The target is a bacterial PIN domain nuclease.

Target sequence: MKKKFLIDTDIIIYWLANKYPSIDLRMKQAGRKSVFISSITVAELYFGAYNSVRKEENLGVAEGLLAKIDIVPFDEKAGKYFGEMKASLKRKGRIISDSDIFIAATAFSNNLILVTNNEEHFGRIKNLTIENWAS

Starting nanobody, numbered sequentially along the chain: QVQLQESGGGLVQAGGSLRLSCAASGSTSNIYEMGWYRQAPGKQRELVAAILKMVFDGYANSVKGRFTISRDNAANTVYLQMNSLKPEDTAVYYCNVRLVKEGLNGEQYWGQGTQVTVSS

In silico complex, binder last:
Amino acid sequence: MKKKFLIDTDIIIYWLANKYPSIDLRMKQAGRKSVFISSITVAELYFGAYNSVRKEENLGVAEGLLAKIDIVPFDEKAGKYFGEMKASLKRKGRIISDSDIFIAATAFSNNLILVTNNEEHFGRIKNLTIENWAS
Amino acid sequence: QVQLQESGGGLVQAGGSLRLSCAASGSTSNIYEMGWYRQAPGKQRELVAAILKMVFDGYANSVKGRFTISRDNAANTVYLQMNSLKPEDTAVYYCNVRLVKEGLNGEQYWGQGTQVTVSS
């Protein structure tokens, strides 16, 4: 079975900024058809662009990427997992951001491996398969 | 801070081929995308092809199957192989590079352009 990946927002940012060469290697190994981002990452990238001093240029960065990468929407199935994950984390006193839970739920509901550099936060979510391409 | 040097344009018969190159120099370490745009007289500049990193290429519908973009990262050079050229491909072709600095602050740079003329 070929592995498929949901890339979190920070990994996308590091990738475009050339911060970690290991991300480029892993992207090449996975292949374009096996790499996805969440609609939540889309929202975060647009927020970053609209909230920046250089809005037009930063919108260009976001739009150029989004024209070339496949996007997974957050849907009703992922919503059920979001609720379960958030409630479980709250009971354990282990709060992570709603954006991260949305992304994790999207990955889990679609059987995608979540690619993140924040292993501590996402490691708190049971049964979520994680890889770190920044290491 | 990035300088672009284009080459490879010229006059060619319909059905022919050309290969454009664009070498980037200067502060090139943050370039994440290189590409080609074109502008025909009286028209807006349009994307022809771009390649993000080494993996994610994209093409305008009008050139798919005829044009191939490639990138040599060691030389910071992007190429556009143009096959089966049509008179409609006549335009000034511009090299474009995009880079980000800290926090996804985008910048882009343009070449001066190279003329491609396809005669019928």
């Amino acid at each position: 079975m070929k592995k498929k990946f949901l890339i979190d927002t920070d990994i996308i940012i590091y990738w475009l900024a050339n911060k970690y060469p290991s991300i480029d290697l892993r992207m090449k190994q996975a292949g374009r058809k096996s790499v996805f981002i969440s609609s939540i990452t889309v929202a975060e990238l647009y927020f970053g662009a609209y909230n920046s001093v250089r809005k037009e240029e930063n919108l260009g960065v976001a739009e150029g990427l989004l024209a070339k990468i496949d996007i997974v929407p957050f849907d009703e199935k992922a919503g059920k997992y979001f609720g379960e994950m958030k409630a479980s984390l709250k009971r354990k006193g282990r709060i992570i951001s709603d954006s991260d839970i949305f992304i994790a739920a999207t990955a889990f509901s679609n059987n995608l491996i979540l690619v993140t550099n924040n292993e501590e936060h996402f490691g708190r979510i049971k049964n979520l398969t994680i890889e770190n391409w920044a290491s | 801070q990035v300088q672009l040097q284009e080459s490879g344009g010229g006059l060619v018969q319909a059905g022919g081929s050309l290969r454009l190159s664009c070498a980037a120099s200067g502060s090139t370490s943050n370039i994440y995308e290189m590409g080609w745009y074109r502008q025909a007289p009286g028209k807006q500049r349009e994307l022809v092809a771009a390649i993000l990193k080494m993996v994610f290429d994209g093409y305008a519908n009008s050139v798919k199957g005829r044009f191939t973009i490639s990138r040599d990262n060691a030389a910071n050079t992007v190429y556009l192989q143009m096959n089966s050229l049509k008179p409609e491909d006549t335009a000034v072709y511009y090299c474009n590079v995009r880079l980000v600095k800290e926090g996804l602050n985008g910048e882009q740079y343009w070449g001066q352009g190279t003329q491609v003329t396809v005669s019928s």

All structures and binding outcomes here are computational predictions, and none has been measured.

## Round 1: L104F and G106A

Together, L104F and G106A in CDR3 give a predicted gain. L104 rests only against target I13, whereas the larger F104 ring also reaches target N58 and V61, and its backbone hydrogen-bonds to N58. A106 keeps glycine's backbone bond to target R54, gives up the one to N58 and adds contact with E57. Binder N105 now meets target R54, while binder I31 loses its backbone bond to target N18.

Fuller coverage of the target's helical surface plausibly explains the gain, though neither edit is tested alone. This variant becomes the parent.

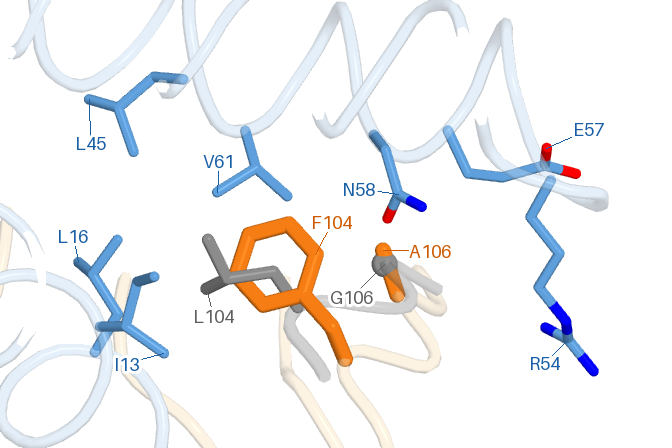
L104F and G106A beside target I13, R54, E57, N58 and V61, with old side chains gray, new ones orange and target residues blue. Each close-up shows one of several predicted models, with close polar atoms joined by dashes; the discussion ignores those that don't recur across predictions.

## Round 2: E33T

E33T in CDR1 makes a far poorer predicted binder, with no reliable placement on the target. In the parent, E33 forms a salt bridge with target K68. Threonine is shorter and uncharged, so it cannot replace that pairing. Because this is the only edit, the result points to the glutamate as an anchor, and E33 stays.

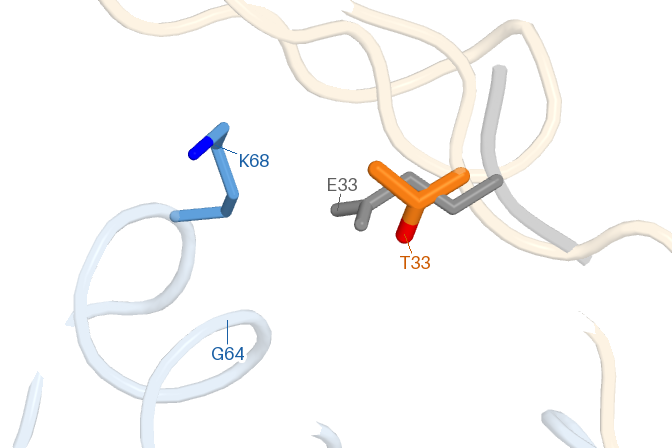
E33T with target G64 and K68.

## Round 3: S29Q

With S29Q in CDR1, predicted affinity is essentially unchanged. Serine only grazes target N18, and the longer glutamine does the same. This side chain appears to contribute little at the edge of the site, and the parent keeps S29.

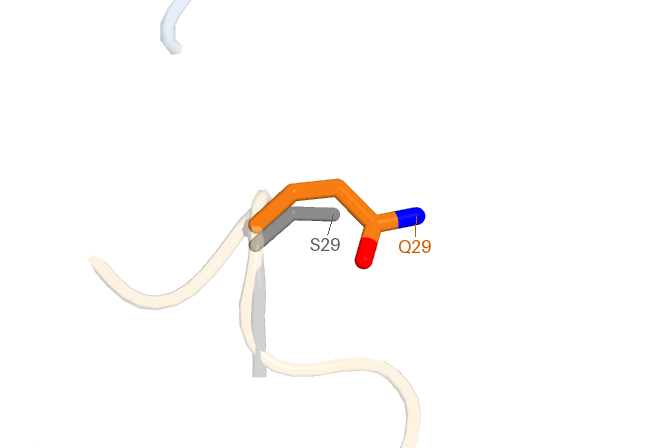
S29Q, with no target residue close enough to be drawn.

## Round 4: V100F

V100F in CDR3 produces a large predicted gain. The parent's valine touches just target A17, while phenylalanine spreads across I13, L16, A17 and V61. These nonpolar side chains suit a broad aromatic ring, which probably buries surface that valine leaves poorly covered.

Elsewhere, binder I31 recovers its backbone bond to target N18, and binder E102 settles against target Y14 and K19. Binder N105 eases away from target R54. The gain belongs to this single edit, which is carried into the new parent.

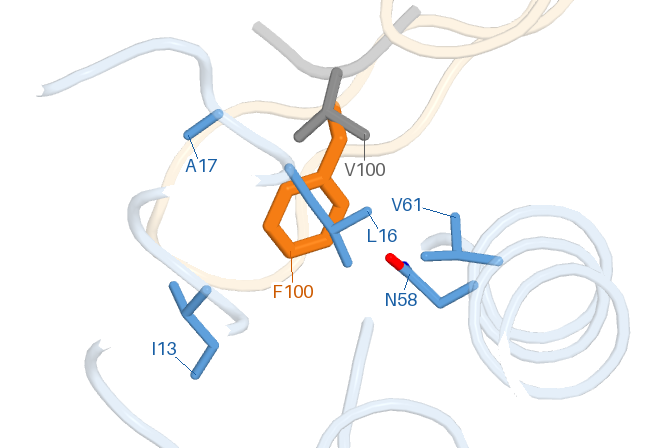
V100F with target I13, L16, A17, N58 and V61.

## Round 5: K53P and N105G

Predicted affinity falls sharply with K53P in CDR2 and N105G in CDR3, and the model cannot settle on a bound arrangement. Binder K53 lies along target W15, hydrogen-bonds to its backbone and to N18, and forms a salt bridge with D24. Proline has neither the reach nor the charge for this, and it constrains the loop backbone.

Binder N105 only skims target R54 and N58. Losing the lysine is therefore the likelier cause, although glycine could also loosen CDR3. Neither edit is kept.

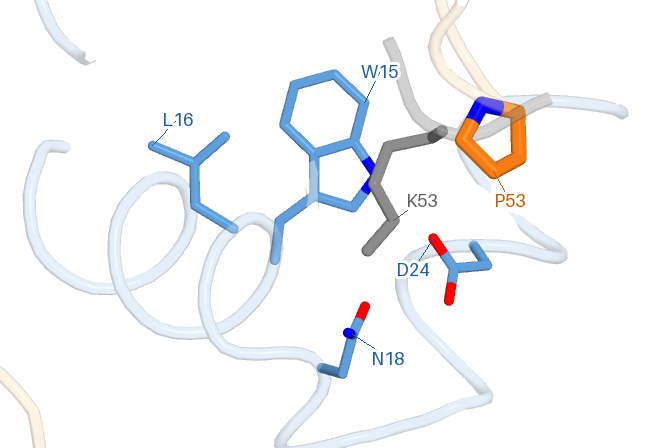
K53P, with the variant laid onto the earlier design's pose, beside target W15, L16, N18 and D24.

## Round 6: A106L

The CDR3 edit A106L is far inferior by the score. Alanine sits against target E57 and N58, while leucine leaves E57 and extends to V61 and A62. At the same time, binder Y32 and F100 both lose target V61, and binder L52 loses target L16.

Leucine seems to compete for surface that its neighbors already cover, so added hydrophobic bulk here disrupts existing contacts. The parent retains A106.

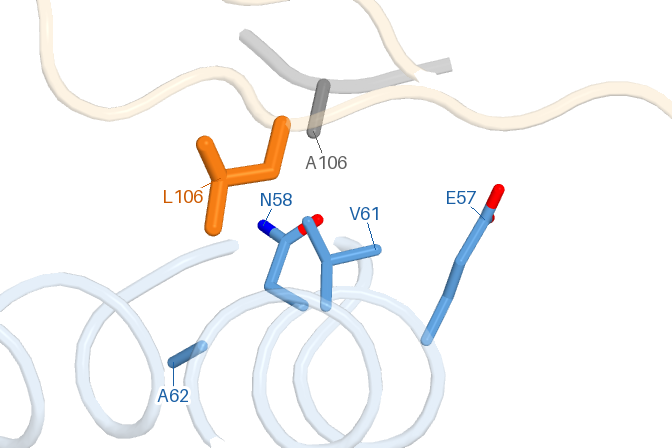
A106L with target E57, N58, V61 and A62.

## Round 7: F100G and N105F

Combining F100G and N105F in CDR3 brings a large predicted loss and leaves the binder's position uncertain. Glycine removes the ring that covers target I13, L16, A17 and V61. A new ring at binder position 105, where asparagine only brushes target R54 and N58, does not make up for it. Round 4 suggests that losing F100 is the main problem, but N105F may contribute. Both edits are dropped.

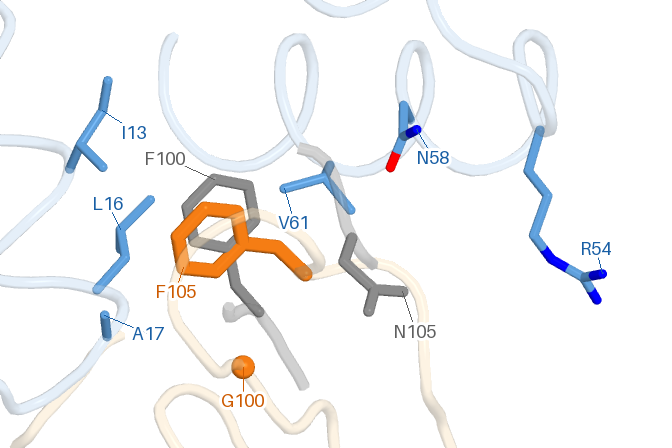
F100G and N105F with target I13, L16, A17, R54, N58 and V61.

## Round 8: L52M and E107I

L52M in CDR2 with E107I in CDR3 yields a much poorer predicted binder. Methionine touches the same target residues as leucine: W15, L16, L65 and K68. Binder E107 rests against target R54 and forms a salt bridge with it, whereas isoleucine makes only faint contact.

Flexible methionine may fit less snugly, or branched isoleucine may suit the polar surroundings poorly. The contacts do not settle which matters, and the parent is unchanged.

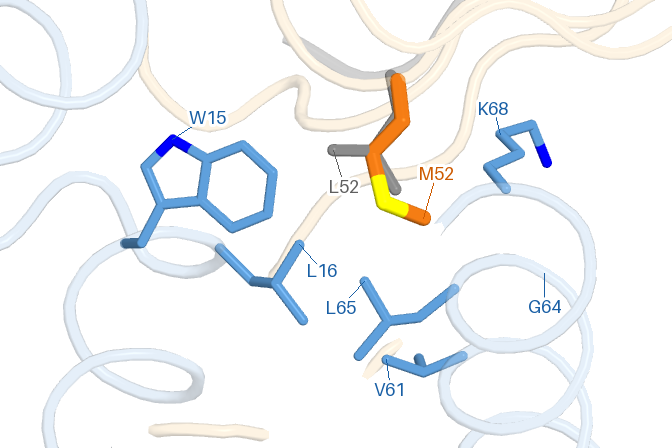
L52M with target W15, L16, V61, G64, L65 and K68.

## Round 9: E33G and V55I

With E33G in CDR1 and V55I in CDR2, predicted affinity falls steeply and no dependable complex emerges. Glycine removes the salt bridge to target K68, while binder V55 has only a glancing contact with target R32 to lose. The resemblance to round 2 implicates the missing glutamate and leaves the effect of V55I unknown. Neither edit goes forward.

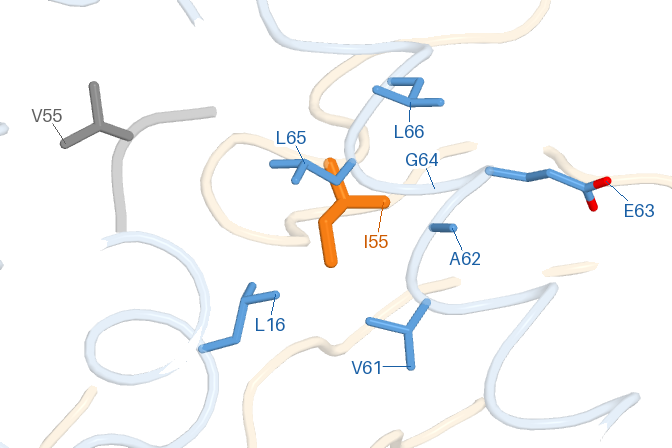
V55I, with the variant laid onto the earlier design's pose, near target L16 and V61 through L66.

## Round 10: V55T and A106F

The pairing of V55T in CDR2 and A106F in CDR3 is far inferior by the score. Threonine, like valine, just skirts target R32. F106 trades alanine's contacts with target E57 and N58 for L16 and V61, and its backbone bonds to R54.

Binder R98 gains contact with target V61, but binder Y32 loses it, binder L52 loses target L16, and binder I31 loses its bond to target N18. This echoes round 6 and suggests that bulk at position 106 displaces useful neighbors, though V55T is not excluded. The parent stands.

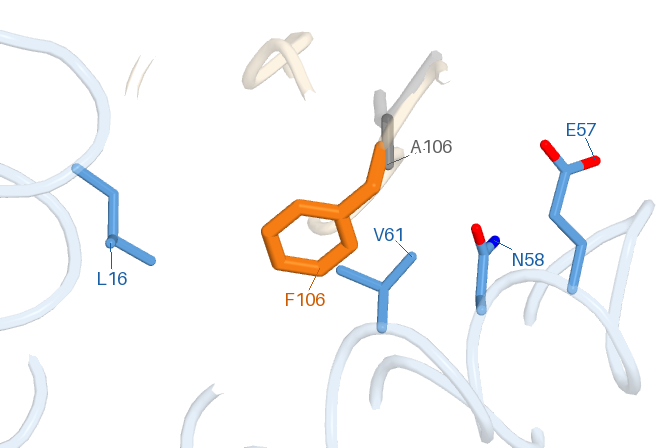
A106F with target L16, E57, N58 and V61.

## Round 11: L52V and F56G

L52V and F56G, both in CDR2, cause a large predicted loss, with no trustworthy binding orientation. In the parent, L52 covers target W15, L16, L65 and K68, and F56 lies against target W15, R32 and K68. Shortening one side chain and removing the other probably strips much of the nonpolar cover from W15 and the aliphatic stem of K68. Their shares cannot be separated, and both edits are discarded.

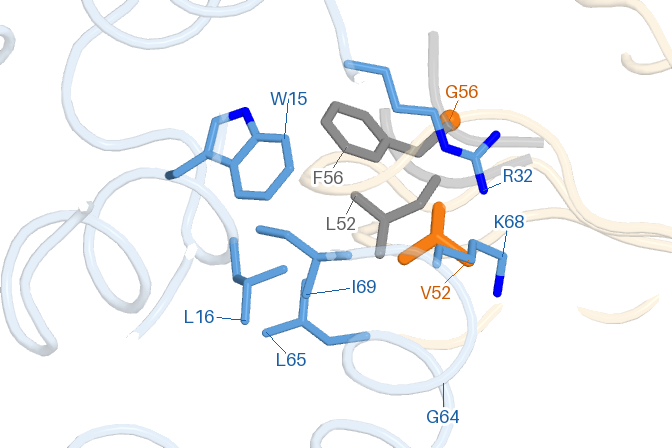
L52V and F56G, with the variant laid onto the earlier design's pose, beside target W15, L16, R32, L65 and K68.

## Round 12: M54S and E107R

M54S in CDR2 and E107R in CDR3 make a better predicted binder. M54 has no consistent target contact, while the small, polar serine hydrogen-bonds to target D24 and touches K28. Binder K53 stays against D24 but loses its salt bridge. Binder N30 gains a hydrogen bond to the backbone of target A17, and binder F56 reaches target M27.

R107 still lies against target R54, but a salt bridge has become a close approach of like charges. That bridge is evidently dispensable in this combination. The new CDR2 contacts offer the simpler explanation for the gain, although neither edit is isolated. Both enter the new parent.

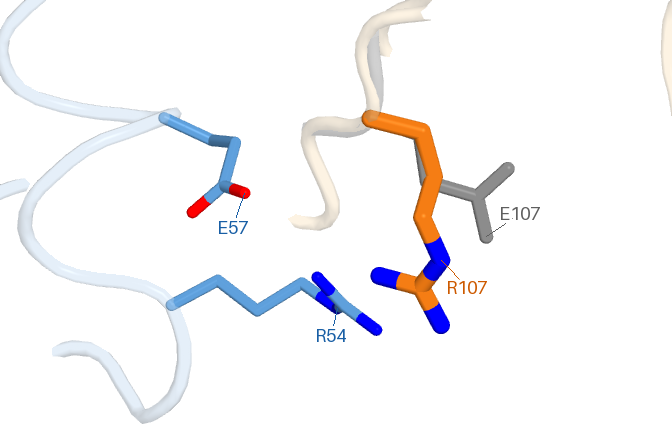
E107R with target R54 and E57.

## Round 13: V55L and E102V

Predicted affinity falls when V55L in CDR2 is joined by E102V in CDR3. V55 now rests against target K28, and leucine shifts to M27 and R32. E102 contacts target Y14 and K19, forming a salt bridge with the lysine, while valine exchanges all of this for contact with I13.

Binder K53 and S54 also lose their hydrogen bonds to target N18 and D24, respectively, and binder F56 loses target M27. Either edit could account for the loss, and neither is retained.

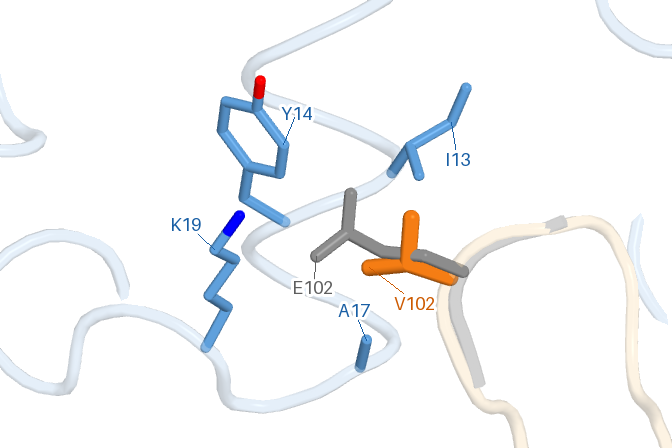
E102V with target I13, Y14, A17 and K19.

## Round 14: V55L and G103S

V55L in CDR2, this time with G103S in CDR3, is a poorer predicted binder than the parent. Neither glycine nor serine at 103 engages the target steadily. L55 again moves from target K28 to M27 and R32, and again binder S54 loses its bond to target D24 and binder F56 loses M27. Binder L52 also parts from target K68.

The repeated pattern suggests that leucine intrudes on the space F56 uses and unsettles CDR2, although V55L is never tested alone. The parent is kept.

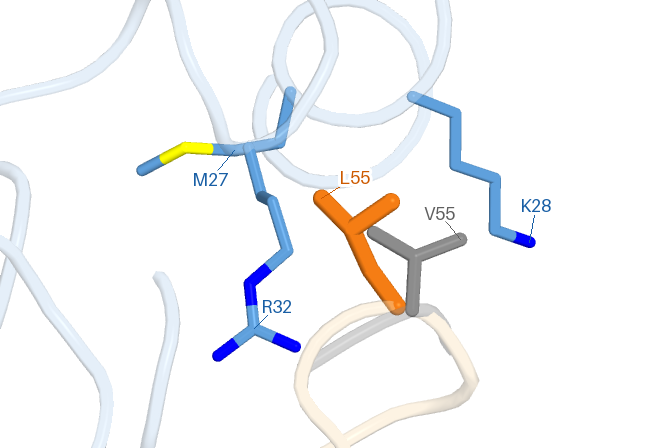
V55L with target M27, K28 and R32.

## Round 15: L52F and F56L

The CDR2 swap of L52F and F56L is inferior by the score. F52 keeps leucine's contacts and adds target G64. L56 holds target W15, R32 and K68 but no longer reaches M27, V35 or I69. Binder N30 and K53 lose their hydrogen bonds to target A17 and N18, respectively.

The overall composition is the same, so placement matters, and the ring appears more useful at position 56. The swap is not adopted.

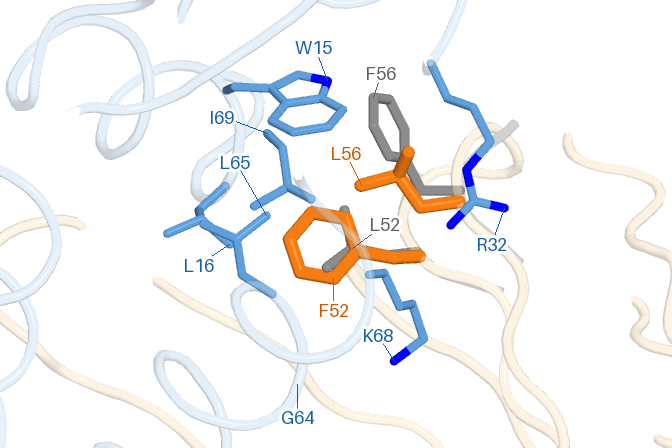
F56L and L52F with target W15, L16, R32, G64, L65, K68 and I69.

## Round 16: S29Y and F56D

S29Y in CDR1 with F56D in CDR2 results in a large predicted loss. Tyrosine preserves serine's backbone bond to target N18, an interaction that needs no particular side chain. D56 gives up the ring's broad contacts and only grazes target R32. Binder A50 and V55 pick up contacts with target K68, but binder L52 loses target L16 and L65, and V55 loses target K28.

A short, charged side chain probably cannot fill this largely nonpolar patch, even with basic residues nearby. That makes F56D the likelier cause, and neither edit is kept.

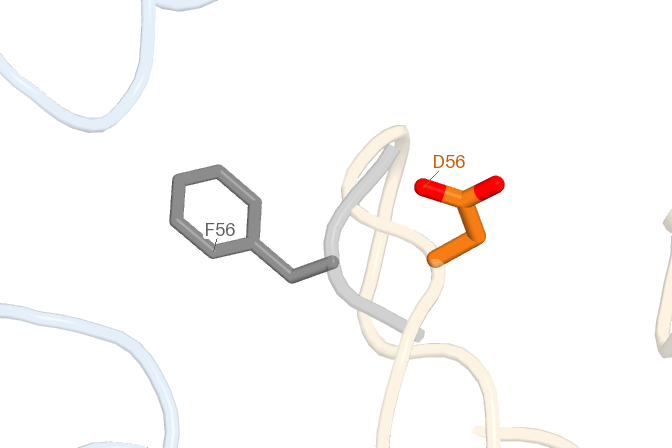
F56D, with the old binder laid onto the new pose and no target residue close enough to be drawn.

## Final design and target preferences

The best design is the parent from round 12, carrying M54S, V100F, L104F, G106A and E107R. It is a far better predicted binder than the starting nanobody, and its interface is modelled with confidence.

Final sequence: QVQLQESGGGLVQAGGSLRLSCAASGSTSNIYEMGWYRQAPGKQRELVAAILKSVFDGYANSVKGRFTISRDNAANTVYLQMNSLKPEDTAVYYCNVRLFKEGFNARQYWGQGTQVTVSS

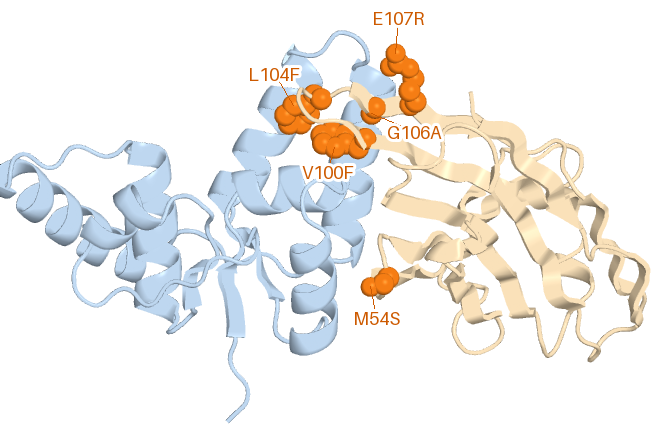
The whole final complex, with the target pale blue, the binder pale orange and side chains that differ from the start as orange spheres.

The predictions favor nonpolar cover on two patches of the target. On the first, binder F100 spans target I13, L16, A17 and V61, flanked by binder Y32 and by F104, which reaches target L45, G48 and N58. The aromatic ring at 100 is the best-supported improvement. On the second, binder L52 and F56 cover target W15 and K68, with the leucine extending to L65 and the ring to M27, V35 and I69.

Around these patches, the predictions favor specific polar partners. Binder E33 pairing with target K68 has the clearest support, followed by binder K53 alongside target W15, N18 and D24. A small hydroxyl side chain at binder 54 suits target D24. Binder D57 and E102 form salt bridges with target R32 and K19, though neither is tested alone. Binder position 29 tolerates glutamine, and position 107 need not be acidic.

The predictions argue against removing the charge at binder 33, placing proline at 53, or shrinking the rings at 56 and 100. They also disfavor bulk at 106 and, less certainly, leucine at 55, where new contacts come at the expense of those the neighboring residues already make.